# Substitutions in an antibody Fv against a Planctomycetota acylphosphatase

This site on a Planctomycetota acylphosphatase posed a mixed chemical problem. A helix presented charged side chains beside an exposed leucine and two glycines, while the neighbouring strands offered small side chains and backbone groups. A binder had to pair charges and cover nonpolar surface within one patch. All structures and binding outcomes here were predicted by computation, and none was measured.

Target sequence: MERRRVLYAGRVQGVGFRYTAERLAGAYPISGYVKNLADGRVELEAQGMGSDLDAFVDRLGLEMGGKIASATRSDLPVREGESGFEIRY

Starting Fv: VH: EVQLVQSGAEVKKPGASVKVSCKASGYNFTRSFMHWVRQAPGQGLEWIGGIFPEVSKTFYRRKFQGRVTMTADTSTSTVYMELSSLRSEDTAVYYCARFRFLNAPYDYWGQGTLVTVSS VL: DVQVTQSPSSLSASVGDRVTITCRSSESVDSNGDVSALSWYLHKPGKAPQLLIYEASTLQSGVPDRFSGSGSGTDFTLTISSLQPEDFATYYCQQRQGWLYTFGQGTKVEIK

The predicted pose of the binder on its target:
């Protein structure tokens, strides 16, 4: 069980990024959220088994990779009691 | 442990096709990109393209568009790269490599497959 | 298409030397000032390439910390702080722009 934060930069806001992330997350046993940041980036936090997180990030990259200029990953402590994956505002 | 095992060396004539296989084990290969990279003698590394096996989505360098086809067989966990209309310039070692989009790219490589194109 | 040029194309060095290799692309790969999608590889004859650095400056697990990467935009640098016998190899940078991946032409590091 791991928790990861990814900050996406590029043409990532106003292009369906958050809806795509939420839709794809439903196919994986992961929890977390995706949120637009004021600086134009998208923040994504996801929690699950490492292989499921890898697959989710790759699948999101497949759908949105043409719009992603760069991304920064960091590891976070696991949150207890989190379920579901949501869009945050 | 992740392993990528490629098919053996091939000798082809100009104008023929070659199909190189890359068998993956130790992970669910349908959920990760697989890329192909080659190196001609005395030359640097050259990216050819990639495939996402789950949905068979492919991406090719423009130079190879129309001559390269990548496919995946989920029942055998194998990716194939077929290169047609071979020329002497296509003589190279061809590598498959697992690609993770936002993690370490190319964290695992196949052993390489020498393809020689000669008359 | 993006052109990626490494400098120098080759160099000779002794064990213990500090080695610097540069990678320049014809187009910026990161206009937002964040981490660039640039990686560095080591390649020896008869072996598969080995990842050293990704996202311009992130050291791959298991790679010695004498390797470091820096740079942004169009200009990137790989530094080996104290060259070891196993470091004589050819080094490649690779950039991503959208779905395009482009290697530099390589820099051969030879024993003096």
């Amino acid at each position: 069980m791991e928790r990861r934060r990814v900050l996406y930069a590029g043409r990532v806001q106003g292009v369906g990024f958050r809806y795509t992330a939420e839709r794809l997350a439903g196919a994986y046993p992961i929890s977390g959220y995706v949120k637009n940041l004021a600086d134009g980036r998208v923040e994504l936090e996801a929690q699950g088994m490492g292989s499921d997180l890898d697959a989710f990030v790759d699948r999101l990259g497949l759908e949105m990779g043409g719009k992603i200029a760069s991304a920064t990953r960091s590891d976070l402590p696991v949150r207890e009691g989190e379920s579901g994956f949501e869009i945050r505002y | 442990e992740v392993q990528l095992v490629q098919s053996g060396a091939e000798v082809k004539k100009p104008g023929a096709s070659v199909k190189v296989s890359c068998k993956a084990s130790g992970y669910n290969f349908t959920r990760s990109f697989m890329h192909w990279v080659r190196q001609a003698p005395g030359q640097g590394l050259e990216w050819i393209g990639g495939i996402f096996p789950e949905v068979s989505k492919t991406f090719y360098r423009r130079k190879f568009q129309g001559r390269v086809t990548m496919t995946a067989d989920t029942s055998t966990s194998t990716v194939y790269m077929e290169l047609s209309s071979l020329r002497s310039e296509d003589t190279a070692v061809y590598y498959c490599a697992r690609f993770r989009f936002l993690n370490a790219p190319y964290d695992y490589w196949g052993q390489g497959t020498l393809v020689t194109v000669s008359s | 298409d993006v052109q990626v040029t490494q400098s120098p194309s080759s160099l000779s060095a002794s064990v213990g030397d500090r080695v610097t290799i540069t990678c320049r692309s014809s187009e910026s790969v990161d206009s937002n000032g964040d981490v660039s999608a640039l990686s560095w590889y080591l390649h020896k004859p008869g072996k598969a390439p080995q990842l050293l650095i990704y996202e311009a400056s992130t050291l791959q697990s298991g790679v010695p910390d004498r390797f470091s990467g820096s740079g942004s935009g169009t200009d990137f640098t790989l530094t080996i702080s104290s060259l070891q016998p196993e470091d004589f190899a050819t080094y490649y940078c690779q950039q991503r722009q959208g779905w395009l991946y482009t290697f530099g032409q390589g820099t051969k590091v030879e024993i003096k």

Numbering ran sequentially along each chain, without an antibody numbering scheme. Each variant was made from, and compared with, the template, meaning the best design up to that point.

## Heavy-chain p.Arg100Trp

Tryptophan replaced a CDR-H3 arginine that formed a salt bridge with target Asp54. The predicted effect was strongly negative, and the template stood. No reliable binding geometry emerged, probably because the bulky, neutral indole could not replace the charge pair.

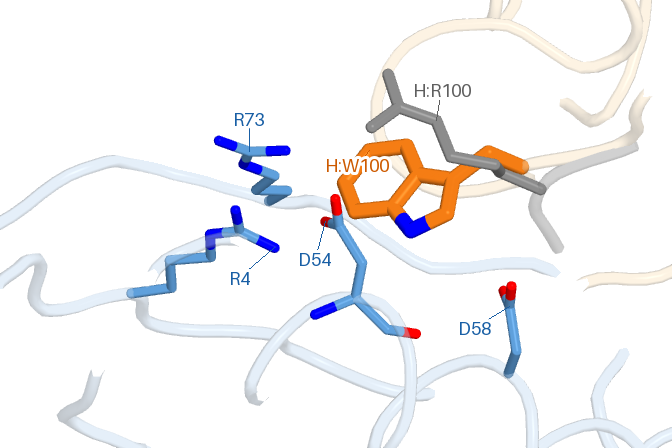
Heavy-chain p.Arg100Trp on the template's pose, with the old side chain gray, the new one orange, and target Arg4, Asp54, Asp58 and Arg73 blue. Throughout, dashed lines are the polar contacts of just the one model drawn; the text follows the consensus of the predictions, so the two can differ.

## Heavy-chain p.Phe101Arg

This CDR-H3 phenylalanine lay against target Asp58, Gly61, Gly65 and Ile68, and its backbone hydrogen-bonded to Asp58. Arginine had a large negative predicted effect and was dropped. The Fv could not be placed with confidence. Glycines leave a flat helix face, which plausibly suited a ring better than a flexible, charged chain.

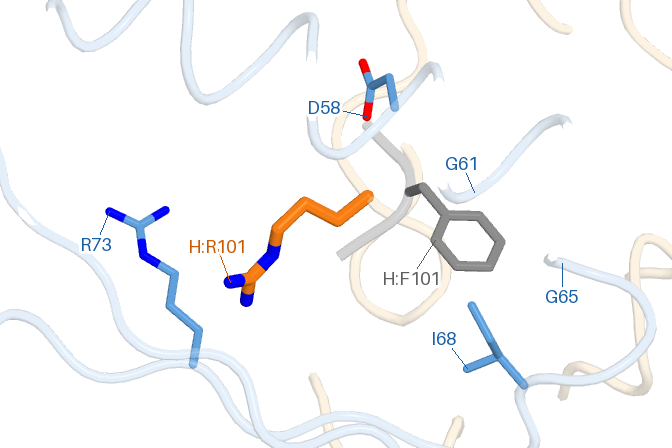
Heavy-chain p.Phe101Arg on the template's pose, with target Asp58, Gly61, Gly65, Ile68 and Arg73.

## Heavy-chain p.Val55Thr

In CDR-H2, a valine that grazed target Arg59 and Leu62 became threonine. The prediction was sharply negative, so valine stayed. The complex was left uncertain. A hydroxyl in place of a methyl may have disturbed the loop, but such faint contacts did not explain the size of the loss.

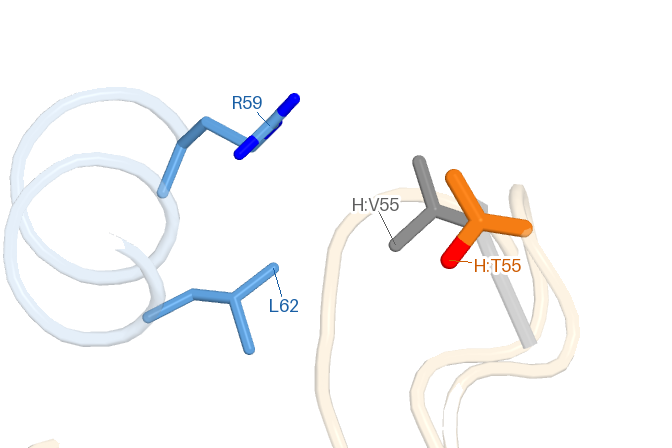
Heavy-chain p.Val55Thr on the template's pose, with target Arg59 and Leu62.

## Light-chain p.Asp30Leu

Leucine replaced a CDR-L1 aspartate that had no lasting contact with the target. The predicted effect was neutral, and the template was retained. Leucine found no stable partner either, suggesting that removing the charge did little by itself.

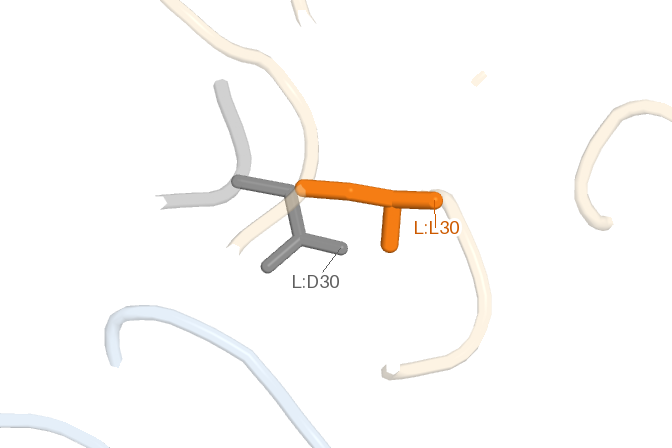
Light-chain p.Asp30Leu, with the template laid onto the variant's pose.

## Heavy-chain p.Phe101Tyr

This substitution added a hydroxyl to the ring covering target Asp58, Gly61, Gly65 and Ile68. Its predicted effect was strongly negative, and phenylalanine remained. No dependable pose resulted. Together with the arginine variant, this suggested a snug site that tolerated neither extra length nor a polar tip.

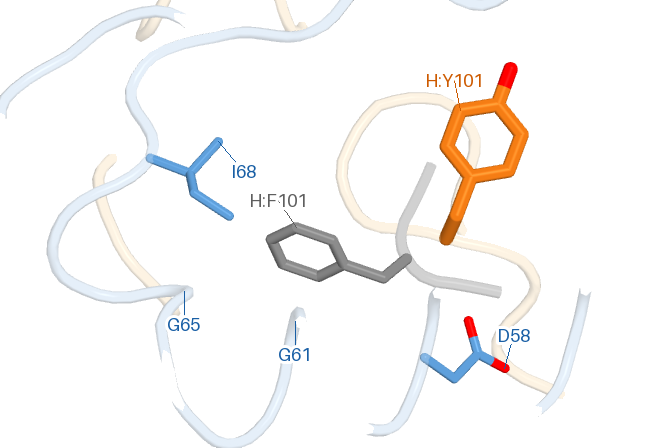
Heavy-chain p.Phe101Tyr on the template's pose, with target Asp58, Gly61, Gly65 and Ile68.

## Light-chain p.Asp30Pro

The CDR-L1 aspartate, still without a steady target partner, was changed to proline. The predicted effect was positive, and this variant became the template. Proline rested on target Ala69. Elsewhere, heavy-chain Arg100 gained a salt bridge to target Asp58, while heavy-chain Arg31 lost its packing against target Tyr28. Since leucine had been neutral, proline's compact ring or its restraint of the backbone was the likely benefit.

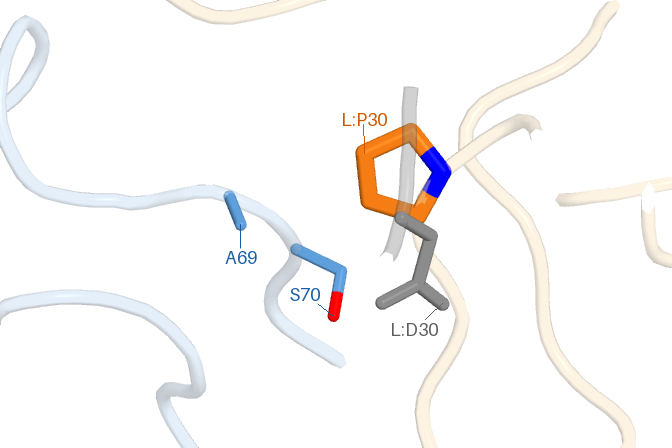
Light-chain p.Asp30Pro with target Ala69 and Ser70.

## Light-chain p.Tyr101Phe

A CDR-L3 tyrosine with no consistent target contact lost its hydroxyl. A positive predicted effect carried the substitution into the template. Phenylalanine did not engage the target either, so the contacts gave no explanation, although better packing within the Fv was possible.

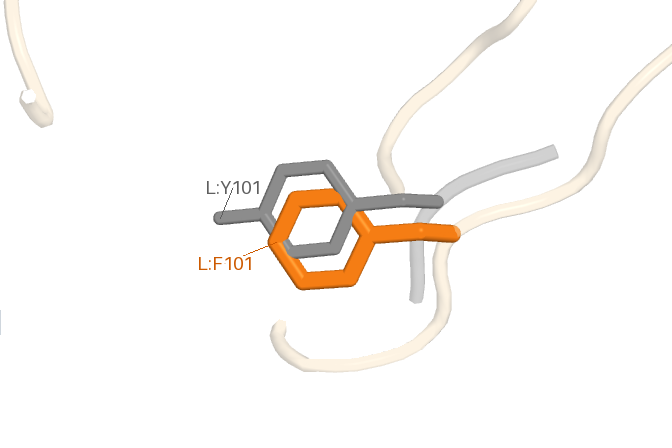
Close-up of light-chain p.Tyr101Phe.

## Heavy-chain p.Asn103Tyr

Tyrosine replaced a CDR-H3 asparagine that hydrogen-bonded to target Asp54 and Arg73. The predicted effect was negative, and the variant was set aside. Tyrosine bonded to and leaned on target Arg73, but the bond to Asp54 disappeared, as did the packing of heavy-chain Phe101 against target Asp58. The ring seemed too large to bridge both polar partners.

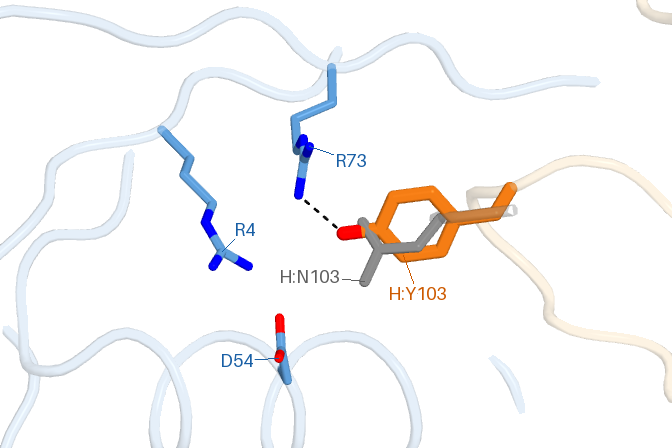
Heavy-chain p.Asn103Tyr with target Arg4, Asp54 and Arg73.

## Heavy-chain p.Ser32Arg

This CDR-H1 serine only brushed target Asp58. With arginine, the prediction turned strongly negative, leaving the template unchanged. No convincing complex was obtained. Despite the acidic target residues nearby, there may have been no room for a long cation.

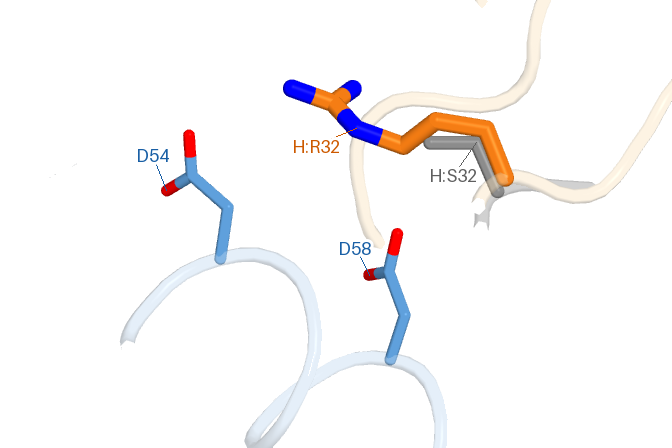
Heavy-chain p.Ser32Arg on the template's pose, with target Asp54 and Asp58.

## Heavy-chain p.Asn103Ser

The asparagine linking target Asp54 and Arg73 was shortened to serine. This had a negative predicted effect and was not kept. Serine made neither hydrogen bond and scarcely reached target Arg73. With both a larger and a smaller residue disfavored, the amide appeared to have the appropriate reach.

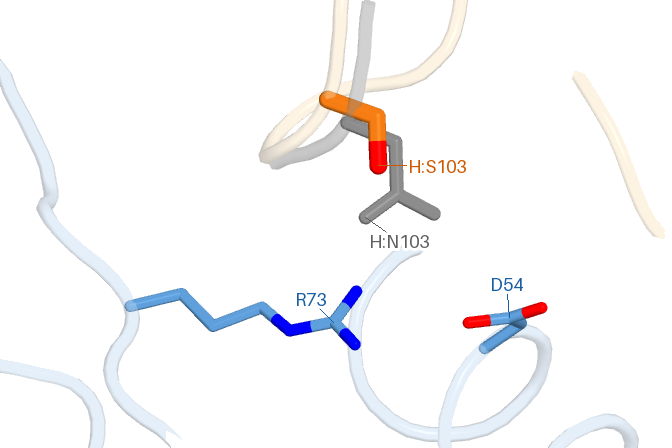
Heavy-chain p.Asn103Ser with target Asp54 and Arg73.

## Heavy-chain p.Phe99Met

Methionine replaced a CDR-H3 phenylalanine in marginal contact with target Asp58. The predicted effect was negative and large, so the ring was retained. The variant had no trustworthy pose. Direct contacts hardly accounted for this, but the rigid ring may have supported the loop residues that followed it.

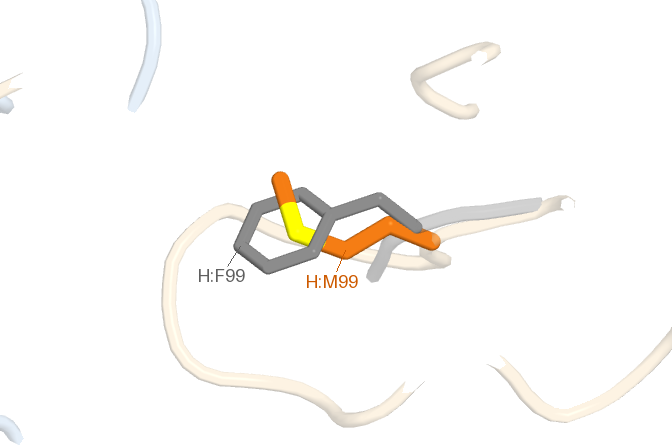
Heavy-chain p.Phe99Met on the template's pose.

## Heavy-chain p.Arg100Asp

This substitution reversed the charge of the arginine that lay against target Asp54 and formed a salt bridge with it. A strongly negative predicted effect ruled it out. Aspartate held no stable target contact. Heavy-chain Phe101 also lost packing against target Asp58 and Ile68, and light-chain Trp99 against target Gly61. Repulsion from the acidic helix probably compounded the loss of positive charge, a loss shared by the tryptophan variant.

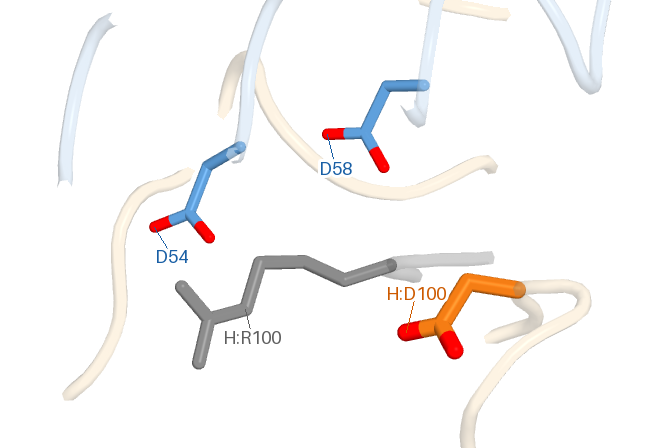
Heavy-chain p.Arg100Asp with target Asp54 and Asp58.

## Light-chain p.Arg96Phe

In CDR-L3, phenylalanine replaced an arginine that hydrogen-bonded to the backbone of target Ile68. The predicted effect was heavily negative, and arginine stayed. The ring made no persistent target contact, and heavy-chain Phe101 came away from target Gly65. Lacking a side-chain donor, phenylalanine presumably could not tether this edge of the site.

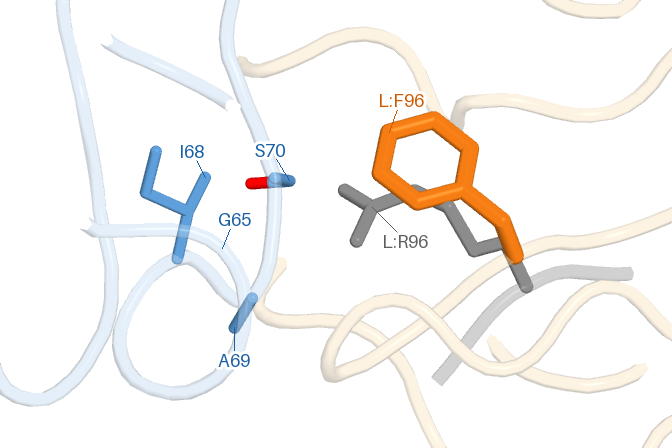
Light-chain p.Arg96Phe with target Gly65, Ile68, Ala69 and Ser70.

## Light-chain p.Leu100Thr

A CDR-L3 leucine with no regular target contact became threonine. The prediction was essentially neutral, and the template kept leucine. Threonine was likewise unengaged, consistent with a position that contributed little to the interface.

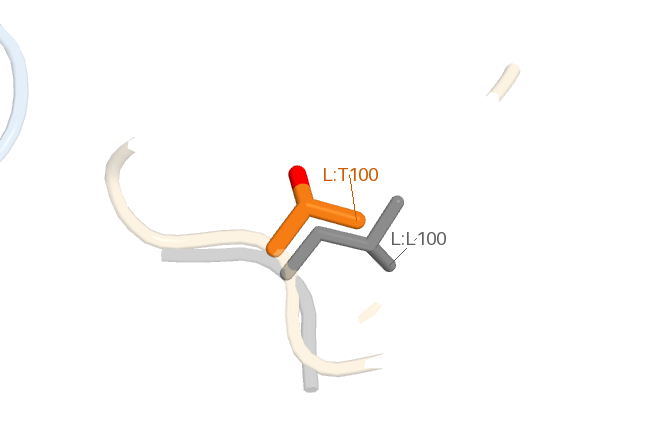
Close-up of light-chain p.Leu100Thr.

## Heavy-chain p.Pro105Ile

Isoleucine replaced a CDR-H3 proline that had no sustained contact with the target. The predicted effect was strongly positive, and the variant became the template. Isoleucine itself made no steady target contact, but its neighbours changed partners. Heavy-chain Asn103 gained a backbone-to-backbone hydrogen bond with target Ala71, while heavy-chain Phe101 and Leu102 gained packing against target Ala71 and Arg73, respectively.

In exchange, those two residues lost packing against target Asp58 and Val57, and light-chain Trp99 against target Gly61. Removing proline's constraint may have let CDR-H3 settle along the target strand.

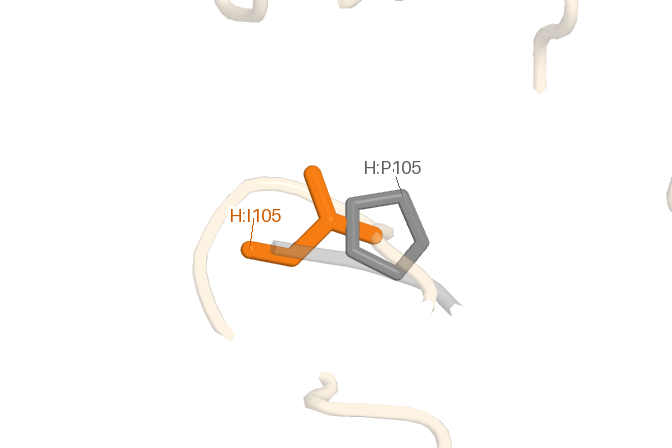
Close-up of heavy-chain p.Pro105Ile.

## Light-chain p.Asp30Pro and p.Tyr101Phe with heavy-chain p.Pro105Ile

The best design overall carried these three substitutions, and their combined predicted effect relative to the start was strongly positive. Its interface was modelled with confidence.

Final Fv: VH: EVQLVQSGAEVKKPGASVKVSCKASGYNFTRSFMHWVRQAPGQGLEWIGGIFPEVSKTFYRRKFQGRVTMTADTSTSTVYMELSSLRSEDTAVYYCARFRFLNAIYDYWGQGTLVTVSS VL: DVQVTQSPSSLSASVGDRVTITCRSSESVPSNGDVSALSWYLHKPGKAPQLLIYEASTLQSGVPDRFSGSGSGTDFTLTISSLQPEDFATYYCQQRQGWLFTFGQGTKVEIK

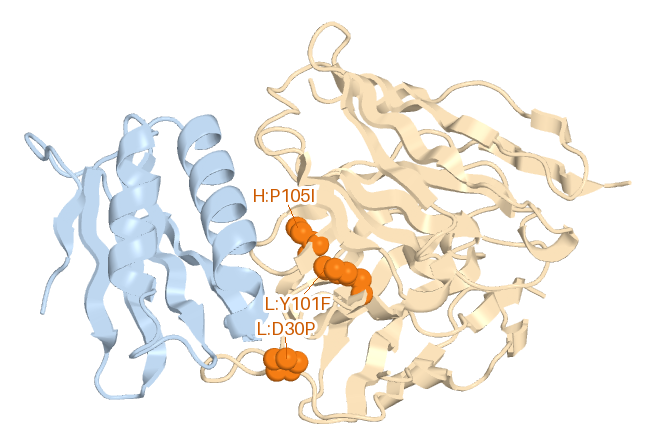
The whole final complex, with the target pale blue, the binder pale orange, and side chains that differ from the start as orange spheres.

The predictions favored an interface centred on CDR-H3. Heavy-chain Arg100 supplied a positive charge for target Asp54 and Asp58, heavy-chain Phe101 laid a plain aromatic ring over the helix glycines, and heavy-chain Leu102 covered the strands with an aliphatic side chain. Asparagine was preferred at heavy-chain position 103, although the alternatives were compared before its contact shifted to the backbone of target Ala71.

Around this core, heavy-chain Phe33 and Phe52 and light-chain Trp99 gave target Leu62 aromatic neighbours, though none was varied. Light-chain Arg96 and the untested Asn32 provided hydrogen bonds to the target backbone. Positions with little or no contact also mattered: the predictions favored light-chain Pro30 and Phe101 and heavy-chain Ser32, Val55, Phe99 and Ile105. They argued against removing the charge of heavy-chain Arg100, giving heavy-chain Phe101 a polar tip, placing a long cation at heavy-chain position 32, or trading the donor groups of light-chain Arg96 for a nonpolar ring.